The target is the bromodomain of nucleosome-remodeling factor subunit NURF301 from Drosophila melanogaster.

Target sequence: KLTSNDVEELKNLIKQMQLHKSAWPFMEPVDPKEAPDYYKVIKEPMDLKRMEIKLESNTYTKLSEFIGDMTKIFDNCRYYNPKESSFYKCAEALESYFVQKIKNF

Starting minibinder sequence: GWRALARHVRNKLAGSLPKIKDPKTRASAKSVIAQLDAKINSGVPDGDVSEEFDSLLQSLYYAAVAIIYKVDPELARSLLRRRIKAFQ

Structure prediction before any mutation:
């Protein structure tokens, strides 16, 4: 269901997301040294680097799969972090940006 | 099927209308509702649909979610999860 044009637009979106000021917590996998219990409580980790790799390797066949992975990034962050934390606030800001972008697909 | 999912998001968008104060956003919401209603009330069967029809439904769904997010982000998130589950 994803055309080559769609994949190119999603690659552009990932680059835009990576440049967003609130993207910094989500650029790479969570370092277990910084959050020792993270991988015990988060069963489906996701980050922007892994999503970029999946796009570049044509792993996504449907838009819903891409949106699912992006949703994991934000849901995991809100689950793991307190609501008042800078991490949680970054998830809210970046999610708002993402939802604005996908309405045009 | 597609009709049930379309009806669900359409009803949630309509229920969100009282919270939508911006005139441009309200107009967009009403347009999306009308387009969803046209598809829901069409003669198109609930089974497999053309890629073109499915792409239009997808567009309308995410447009509705984006509008709802402005006034009820948790509802928008639940609608995202619902669609992800429906196609996974």

All structures and binding effects described here are computed predictions, not measurements.

## Round 1: Y69K

Each round edits the reference, the best binder so far, which is initially the starting design. Y69K replaces a helix 3 tyrosine that hydrogen-bonds to target E95 and lies against target E95, S96 and V99. When Y69K is modeled, the complex is strongly destabilized.

No reliable binding pose emerges. Lysine could in principle pair with glutamate, but a flexible chain is probably a poor substitute for the broad ring and its hydroxyl.

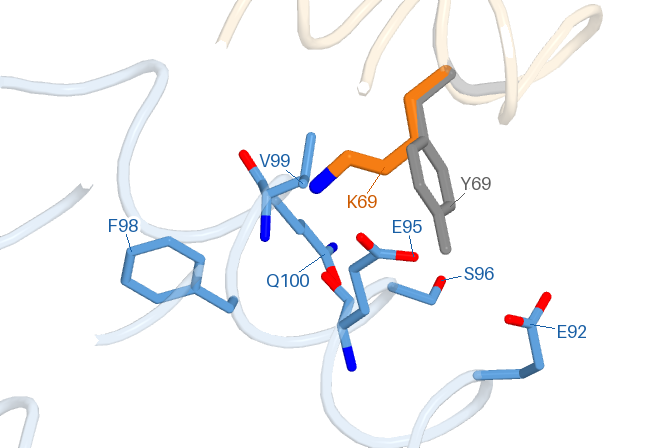
Y69K overlaid on the reference pose, with the old side chain gray, the new one orange, and target residues including E95, S96 and V99 blue. These views use one predicted model apiece and draw its polar contacts as dashes; a bond that most other predictions lack is treated as absent in the text.

## Round 2: A66I

A66I enlarges a helix 3 alanine that sits against target V99 and K103. Carrying this edit, the predicted complex appears far less stable than the reference.

The new contacts are uncertain. Alanine lets helices approach closely, and branched isoleucine may need more room than this spot offers.

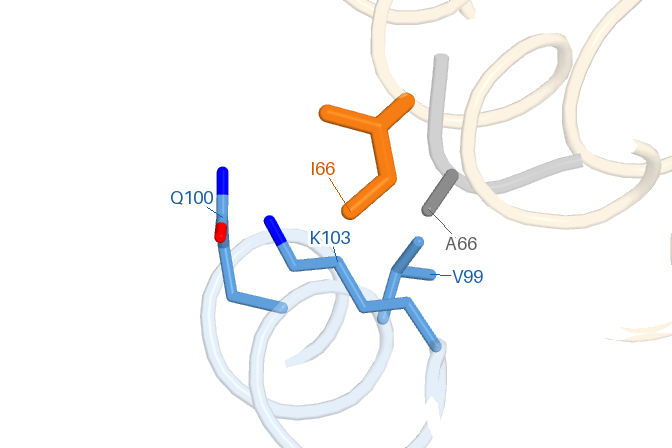
A66I beside target V99, Q100 and K103.

## Round 3: A63E+R81S

Binder A63, on helix 3, only grazes target K103. Binder R81, on helix 4, forms a salt bridge with target D75 near the like-charged target R78. Against the target, the A63E+R81S variant is predicted to perform worse than the reference.

It cannot be placed with confidence. Serine is short and neutral, so loss of the salt bridge is a plausible cost, though the two edits are not separated.

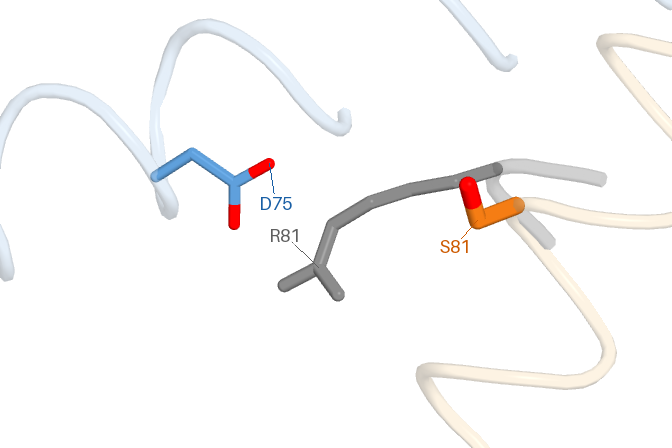
R81S with target D75.

## Round 4: Y62L+I84E

Binder Y62, on helix 3, contacts a hydrophobic patch of target L63, I67 and I102, while binder I84, on helix 4, rests on target I67 and G68. When Y62L+I84E is modeled, the complex is greatly destabilized.

There is no dependable pose to inspect. Pressing a charged glutamate against a nonpolar surface is a likely penalty, but this pair cannot tell us what leucine does alone.

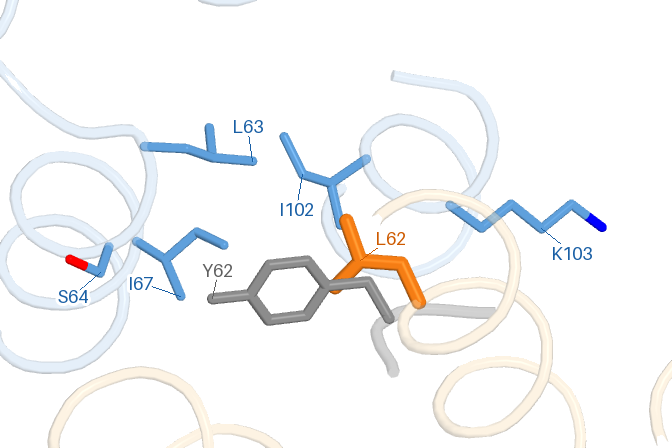
Y62L among target L63, I67, I102 and K103.

## Round 5: Y69D+R77D

Binder Y69 lies across target E95, S96 and V99. Binder R77, on helix 4, forms salt bridges with target E92 and E95 and leans on target R78 despite their shared charge. With Y69D+R77D, the modeled complex appears much less stable than the reference.

Its geometry is unresolved. Both edits bring negative charge toward an acidic surface, so repulsion probably compounds the loss of packing.

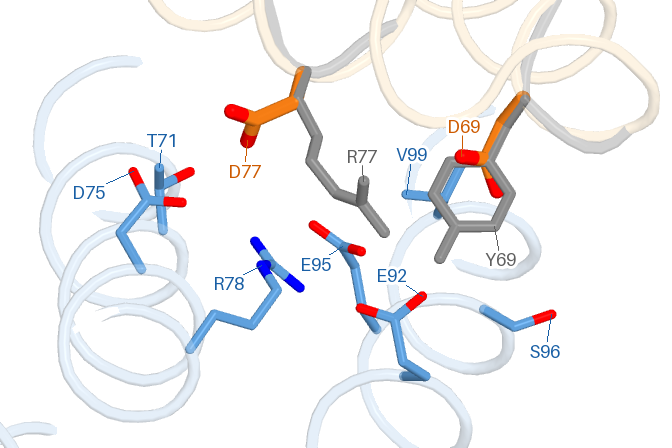
Y69D+R77D overlaid on the reference pose near target R78, E92, E95 and V99.

## Round 6: R77H+I84F

R77H+I84F changes the arginine paired with target E92 and E95 and the isoleucine covering target I67 and G68. This variant is predicted to perform far worse against the target than the reference.

No trustworthy contacts can be assigned. Histidine is shorter than arginine and mostly neutral, and phenylalanine may be too bulky so near the target backbone. Either could account for the loss.

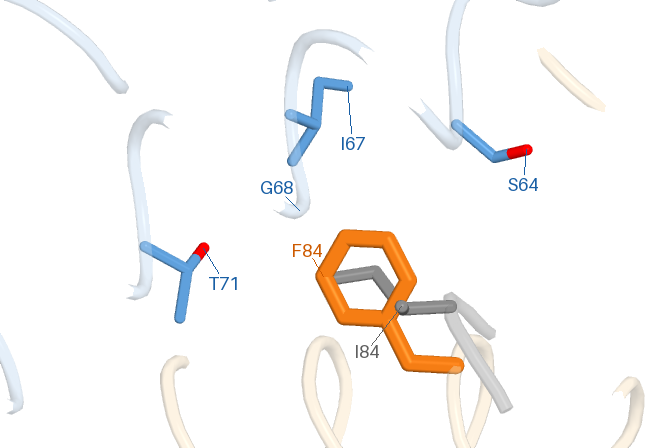
I84F overlaid on the reference pose by target S64, I67, G68 and T71.

## Round 7: Q58F+R81K

Binder Q58, on helix 3, touches target L63, and binder R81 pairs with target D75. When Q58F+R81K is modeled, the complex is destabilized.

The pose is uncertain, as is each edit's share. Lysine keeps the charge but lacks arginine's reach and forked hydrogen-bonding group, while a rigid ring may fit poorly in place of glutamine.

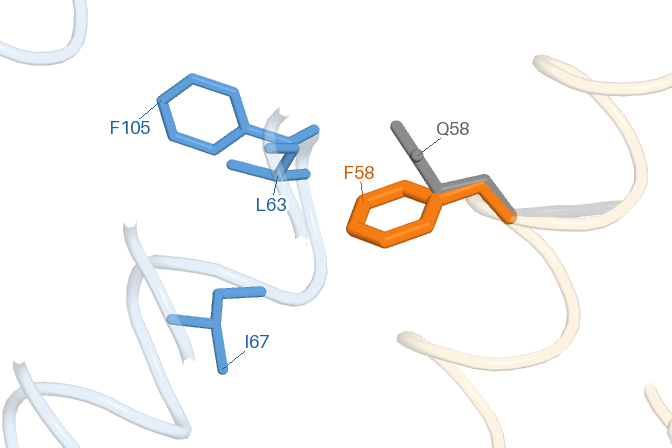
Q58F overlaid on the reference pose near target L63, I67 and F105.

## Round 8: Y69F+L80K

Y69F+L80K removes the hydroxyl from the tyrosine bonded to target E95 and replaces a helix 4 leucine that just brushes target I67, T71 and I102. Carrying both edits, the predicted complex appears far less stable than the reference.

No clear arrangement emerges. The missing hydrogen bond may matter, but so may a new charge beside hydrophobic residues, so the hydroxyl is not proven essential.

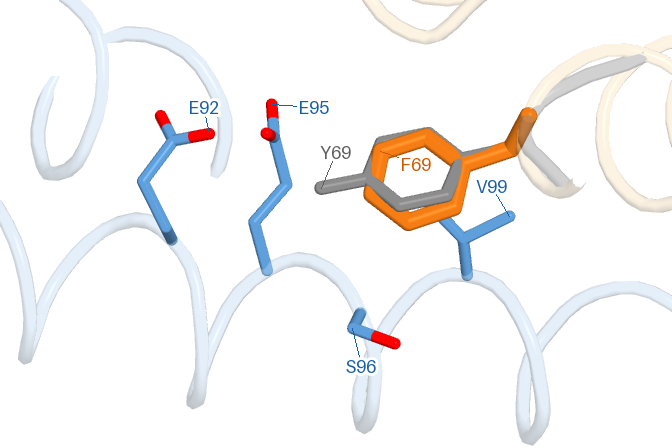
Y69F overlaid on the reference pose with target E92, E95, S96 and V99.

## Round 9: S55R

S55R replaces a helix 3 serine that has no persistent contact with the target. The variant is predicted to perform better than the reference and becomes the new reference.

Binder R55 forms a salt bridge with target D6, while binder S59 loses its hydrogen bond to the backbone of target F105. The long arginine apparently reaches a partner that serine cannot, and the trade seems worthwhile.

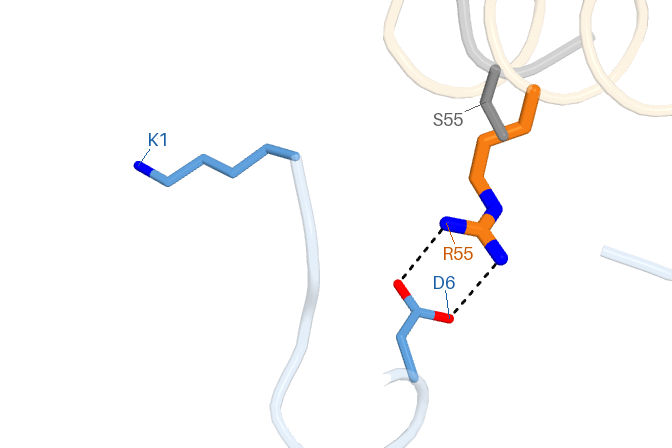
S55R with target K1 and D6.

## Round 10: K70I+R77Q

In this reference, binder K70 on helix 3 only skims target Q100, and binder R77 still bridges target E92 and E95. When K70I+R77Q is modeled, the complex is severely destabilized.

The binder has no reliable placement. Neutral glutamine cannot form salt bridges, which suggests the same weakness as aspartate or histidine here, although each comes with a second edit.

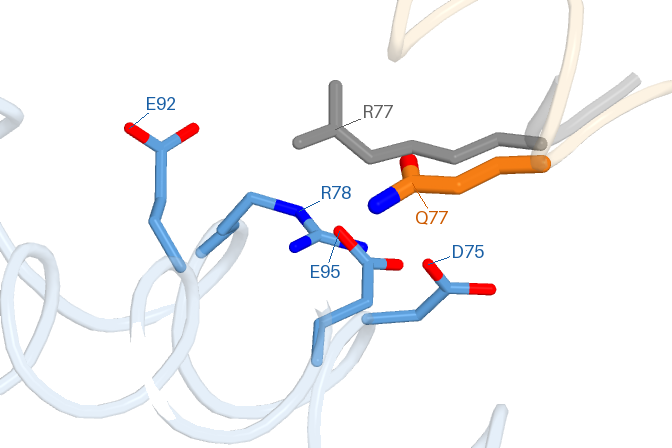
R77Q overlaid on the reference pose near target D75, R78, E92 and E95.

## Round 11: A66L+L80M

Binder A66 now contacts target K103 and makes a backbone hydrogen bond with target Q100. Binder L80 lightly touches target I67, V99 and I102. With A66L+L80M, the computed complex appears much less stable than the reference.

The new contacts cannot be read with confidence. Crowding at binder position 66 would fit both this result and A66I, though methionine may contribute.

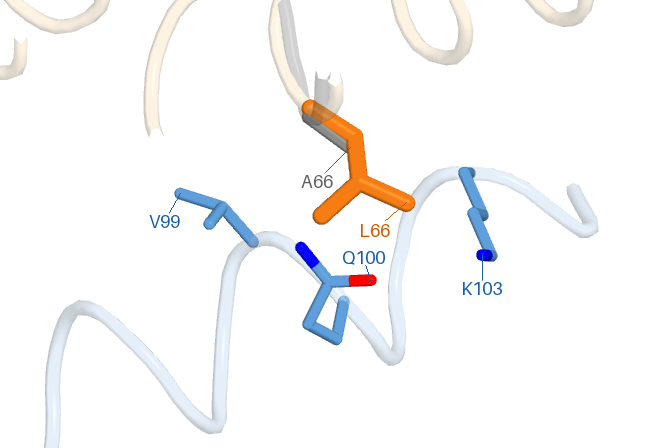
A66L overlaid on the reference pose beside target V99, Q100 and K103.

## Round 12: Q58Y

Q58Y puts an aromatic ring in place of the glutamine resting on target L63. Against the target, this variant is predicted to perform far worse than the reference.

No dependable pose shows why, but this time the edit stands alone. Together with Q58F, it suggests that a large ring fits poorly here, even beside a hydrophobic target residue.

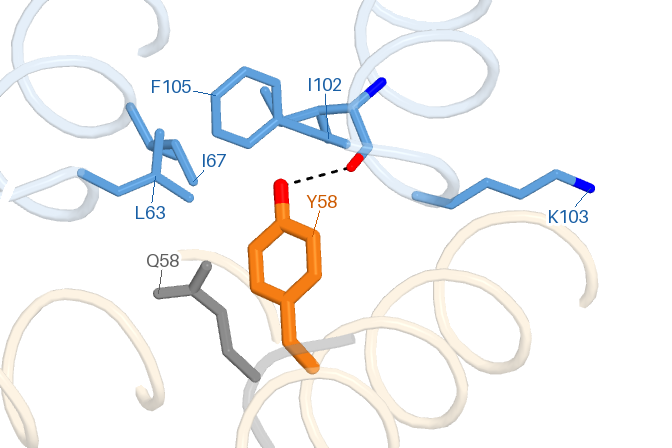
Q58Y among target L63, I67, I102 and F105.

## Round 13: R83W

R83W replaces a helix 4 arginine with no lasting target contact. When it is modeled, the complex is destabilized.

The tryptophan finds no steady partner either. Elsewhere, binder L80 gains packing with target I67, and binder F87 a backbone hydrogen bond with target S64. However, binder Q58 leaves target L63, binder A66 loses its bond to target Q100, and binder K70 approaches the like-charged target K103. The cost may lie in this rearrangement.

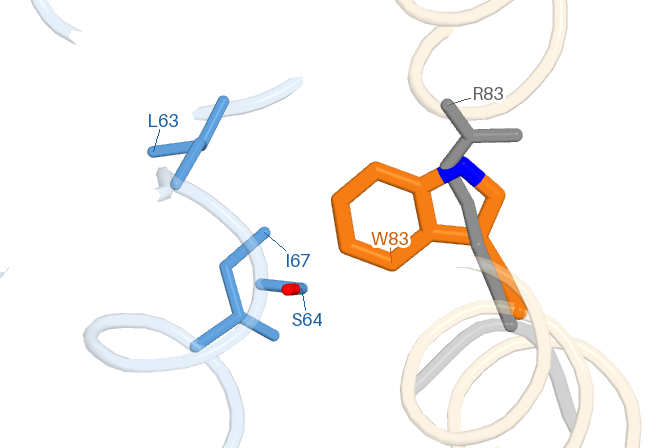
R83W with target L63, S64 and I67.

## Round 14: A63Q+F87N

Binder A63 scarcely reaches target K103, and binder F87, at the end of helix 4, makes a backbone hydrogen bond with target K62. Carrying A63Q+F87N, the predicted complex appears more stable than the reference, and both edits are kept.

Binder Q63 now lies against target K103. Binder N87 retains the backbone bond and adds contact with target S64. Glutamine's length and asparagine's compact polar group may both help, but neither is tested alone.

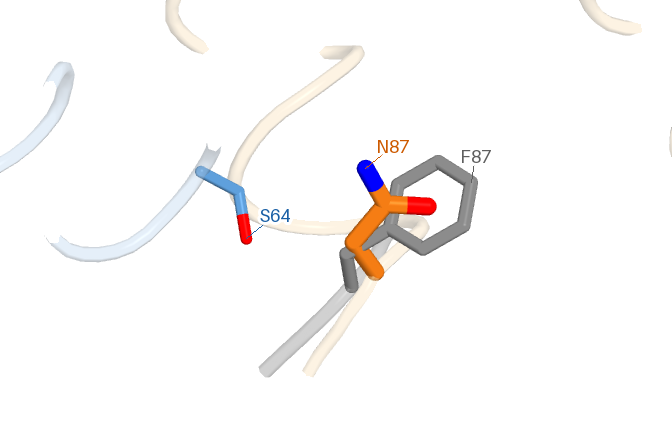
F87N beside target S64.

## Round 15: R83W

R83W is now made in the updated reference, where binder R83 still lacks a steady target partner. The variant is predicted to perform on par with the reference and is not kept.

The tryptophan again makes no persistent contact. Binder L80 gains packing with target I67. Binder N87 stops packing against target S64 and moves its backbone bond there from target K62, which binder Q88 takes up. These exchanges may roughly cancel.

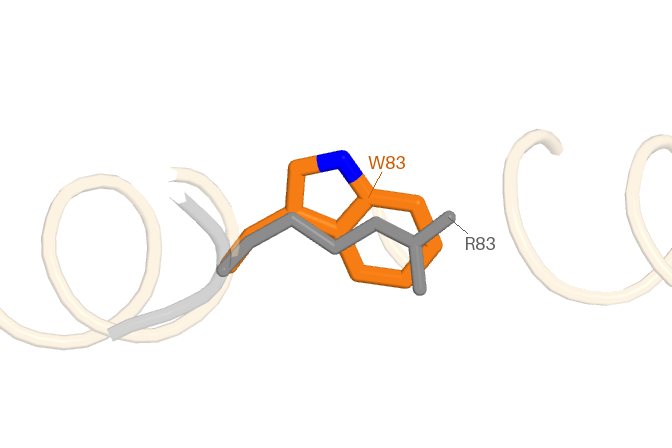
R83W, with no target residue near enough to be drawn.

## Round 16: Y62L+P73K

Binder Y62 covers target L63, I67 and I102, whereas binder P73, on helix 4, has no regular target contact. When Y62L+P73K is modeled, the complex is stabilized, and both edits join the reference.

Binder L62 keeps target I67 and I102 and exchanges target L63 for K103. Binder K73 forms a salt bridge with target E92. Leucine evidently can serve the hydrophobic patch, which points toward I84E as the problem in round 4. The new bridge is a plausible source of the gain, though the pair leaves the credit undivided.

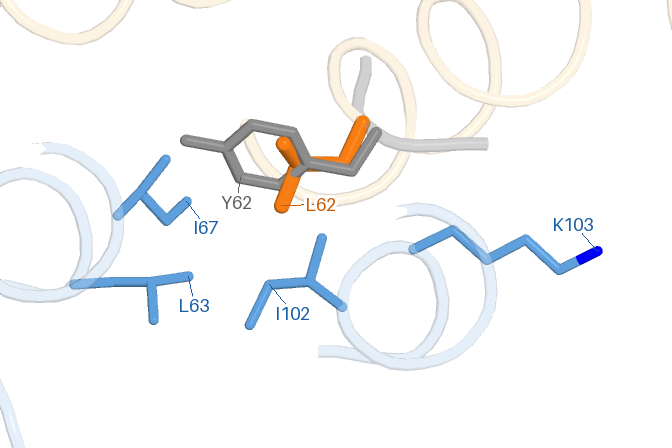
Y62L with target L63, I67, I102 and K103.

## Round 17: N87D

N87D changes the asparagine that touches target S64 and makes a backbone hydrogen bond with target K62. Carrying N87D, the modeled complex appears more stable than the reference, so the edit is carried forward.

Binder D87 preserves both contacts and adds a hydrogen bond to target S64. Aspartate is nearly the same size but a stronger hydrogen-bond acceptor, and its charge probably suits the neighboring target lysine.

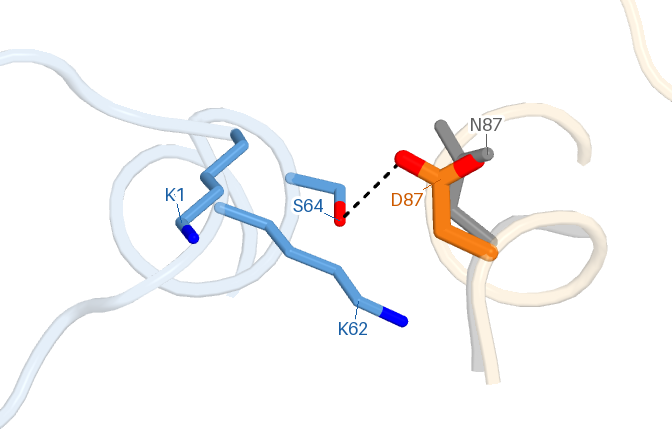
N87D near target K1, K62 and S64.

## Round 18: R83W

R83W is applied to the reference that now includes L62, K73 and D87, and whose R83 remains without a steady target contact. The variant is predicted to perform about as well as the reference, which stays unchanged.

This time binder W83 settles against target L63, S64 and I67, while binder L62 loses contact with target K103. The gain and loss may offset each other, so added packing need not improve a design.

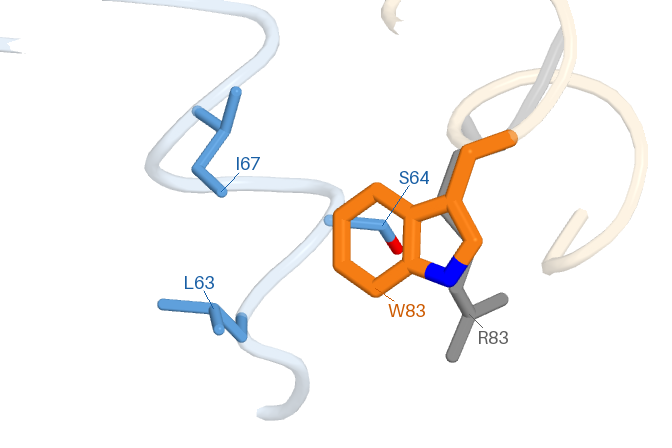
R83W alongside target L63, S64 and I67.

## Round 19: R77K+R83I

Binder R77 bridges target E92 and E95 and lies against target R78 and E95, while binder R83 has no consistent partner. When R77K+R83I is modeled, the complex is destabilized, and neither edit is kept.

Binder K77 still touches target E95 and remains near the positive target R78, but both salt bridges are gone. Binder I83 makes no steady contact, and binder I84 gains one with target S64. The lost bridges are the likelier cause, suggesting that arginine's shape matters as well as its charge, although R83I may contribute.

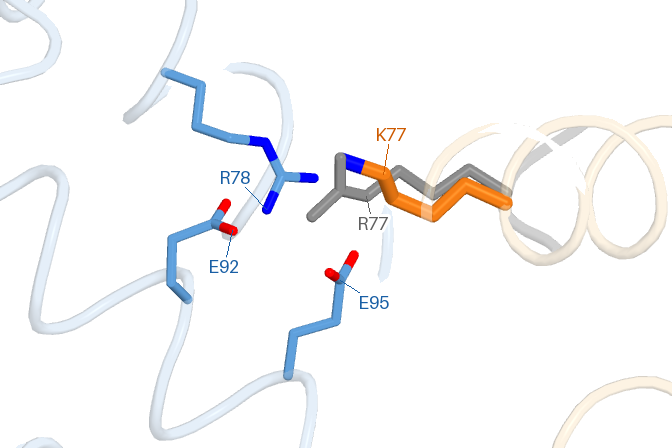
R77K with target R78, E92 and E95.

## What the target wants from a binder

The best design overall comes from round 17. It carries S55R+Y62L+A63Q+P73K+F87D relative to the start and is predicted to perform far better, with a confidently modeled interface.

Final sequence: GWRALARHVRNKLAGSLPKIKDPKTRASAKSVIAQLDAKINSGVPDGDVSEEFDRLLQSLYLQAVAIIYKVDKELARSLLRRRIKADQ

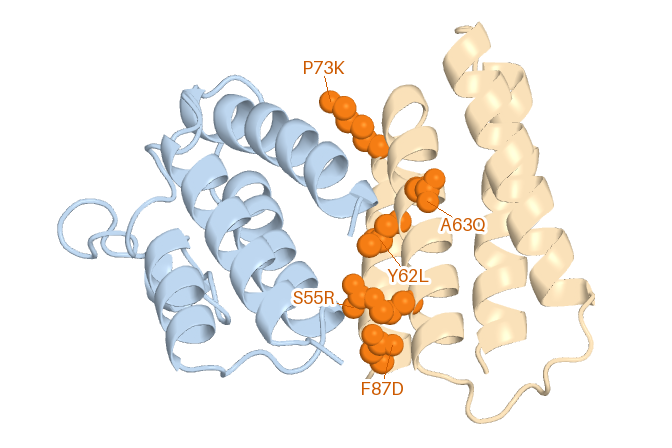
The whole final complex, with the target pale blue, the binder pale orange, and side chains that differ from the start as orange spheres.

The predictions favor a closely fitted core on binder helices 3 and 4. It has a small alanine at 66 against target K103, a tyrosine at 69 packing and hydrogen-bonding along target E95 and S96, and nonpolar side chains at 62 and 84, here leucine and isoleucine, around target I67.

Around that core, they favor long, positive side chains facing the target's acids: binder R55 with target D6, binder K73 with target E92, binder R77 with target E92 and E95, and binder R81 with target D75. Polar residues suit the remaining sites, with glutamine retained at binder positions 58 and 63 and aspartate at 87 bonding to target S64.

Single edits to the binder argue against isoleucine at 66, tyrosine at 58 and lysine at 69, and tryptophan at 83 brings no predicted benefit in any background tried. Less directly, the paired edits favor keeping both R77 and R81 as arginine, keeping charge away from positions 80 and 84, and avoiding extra bulk at 58, 66 and 84.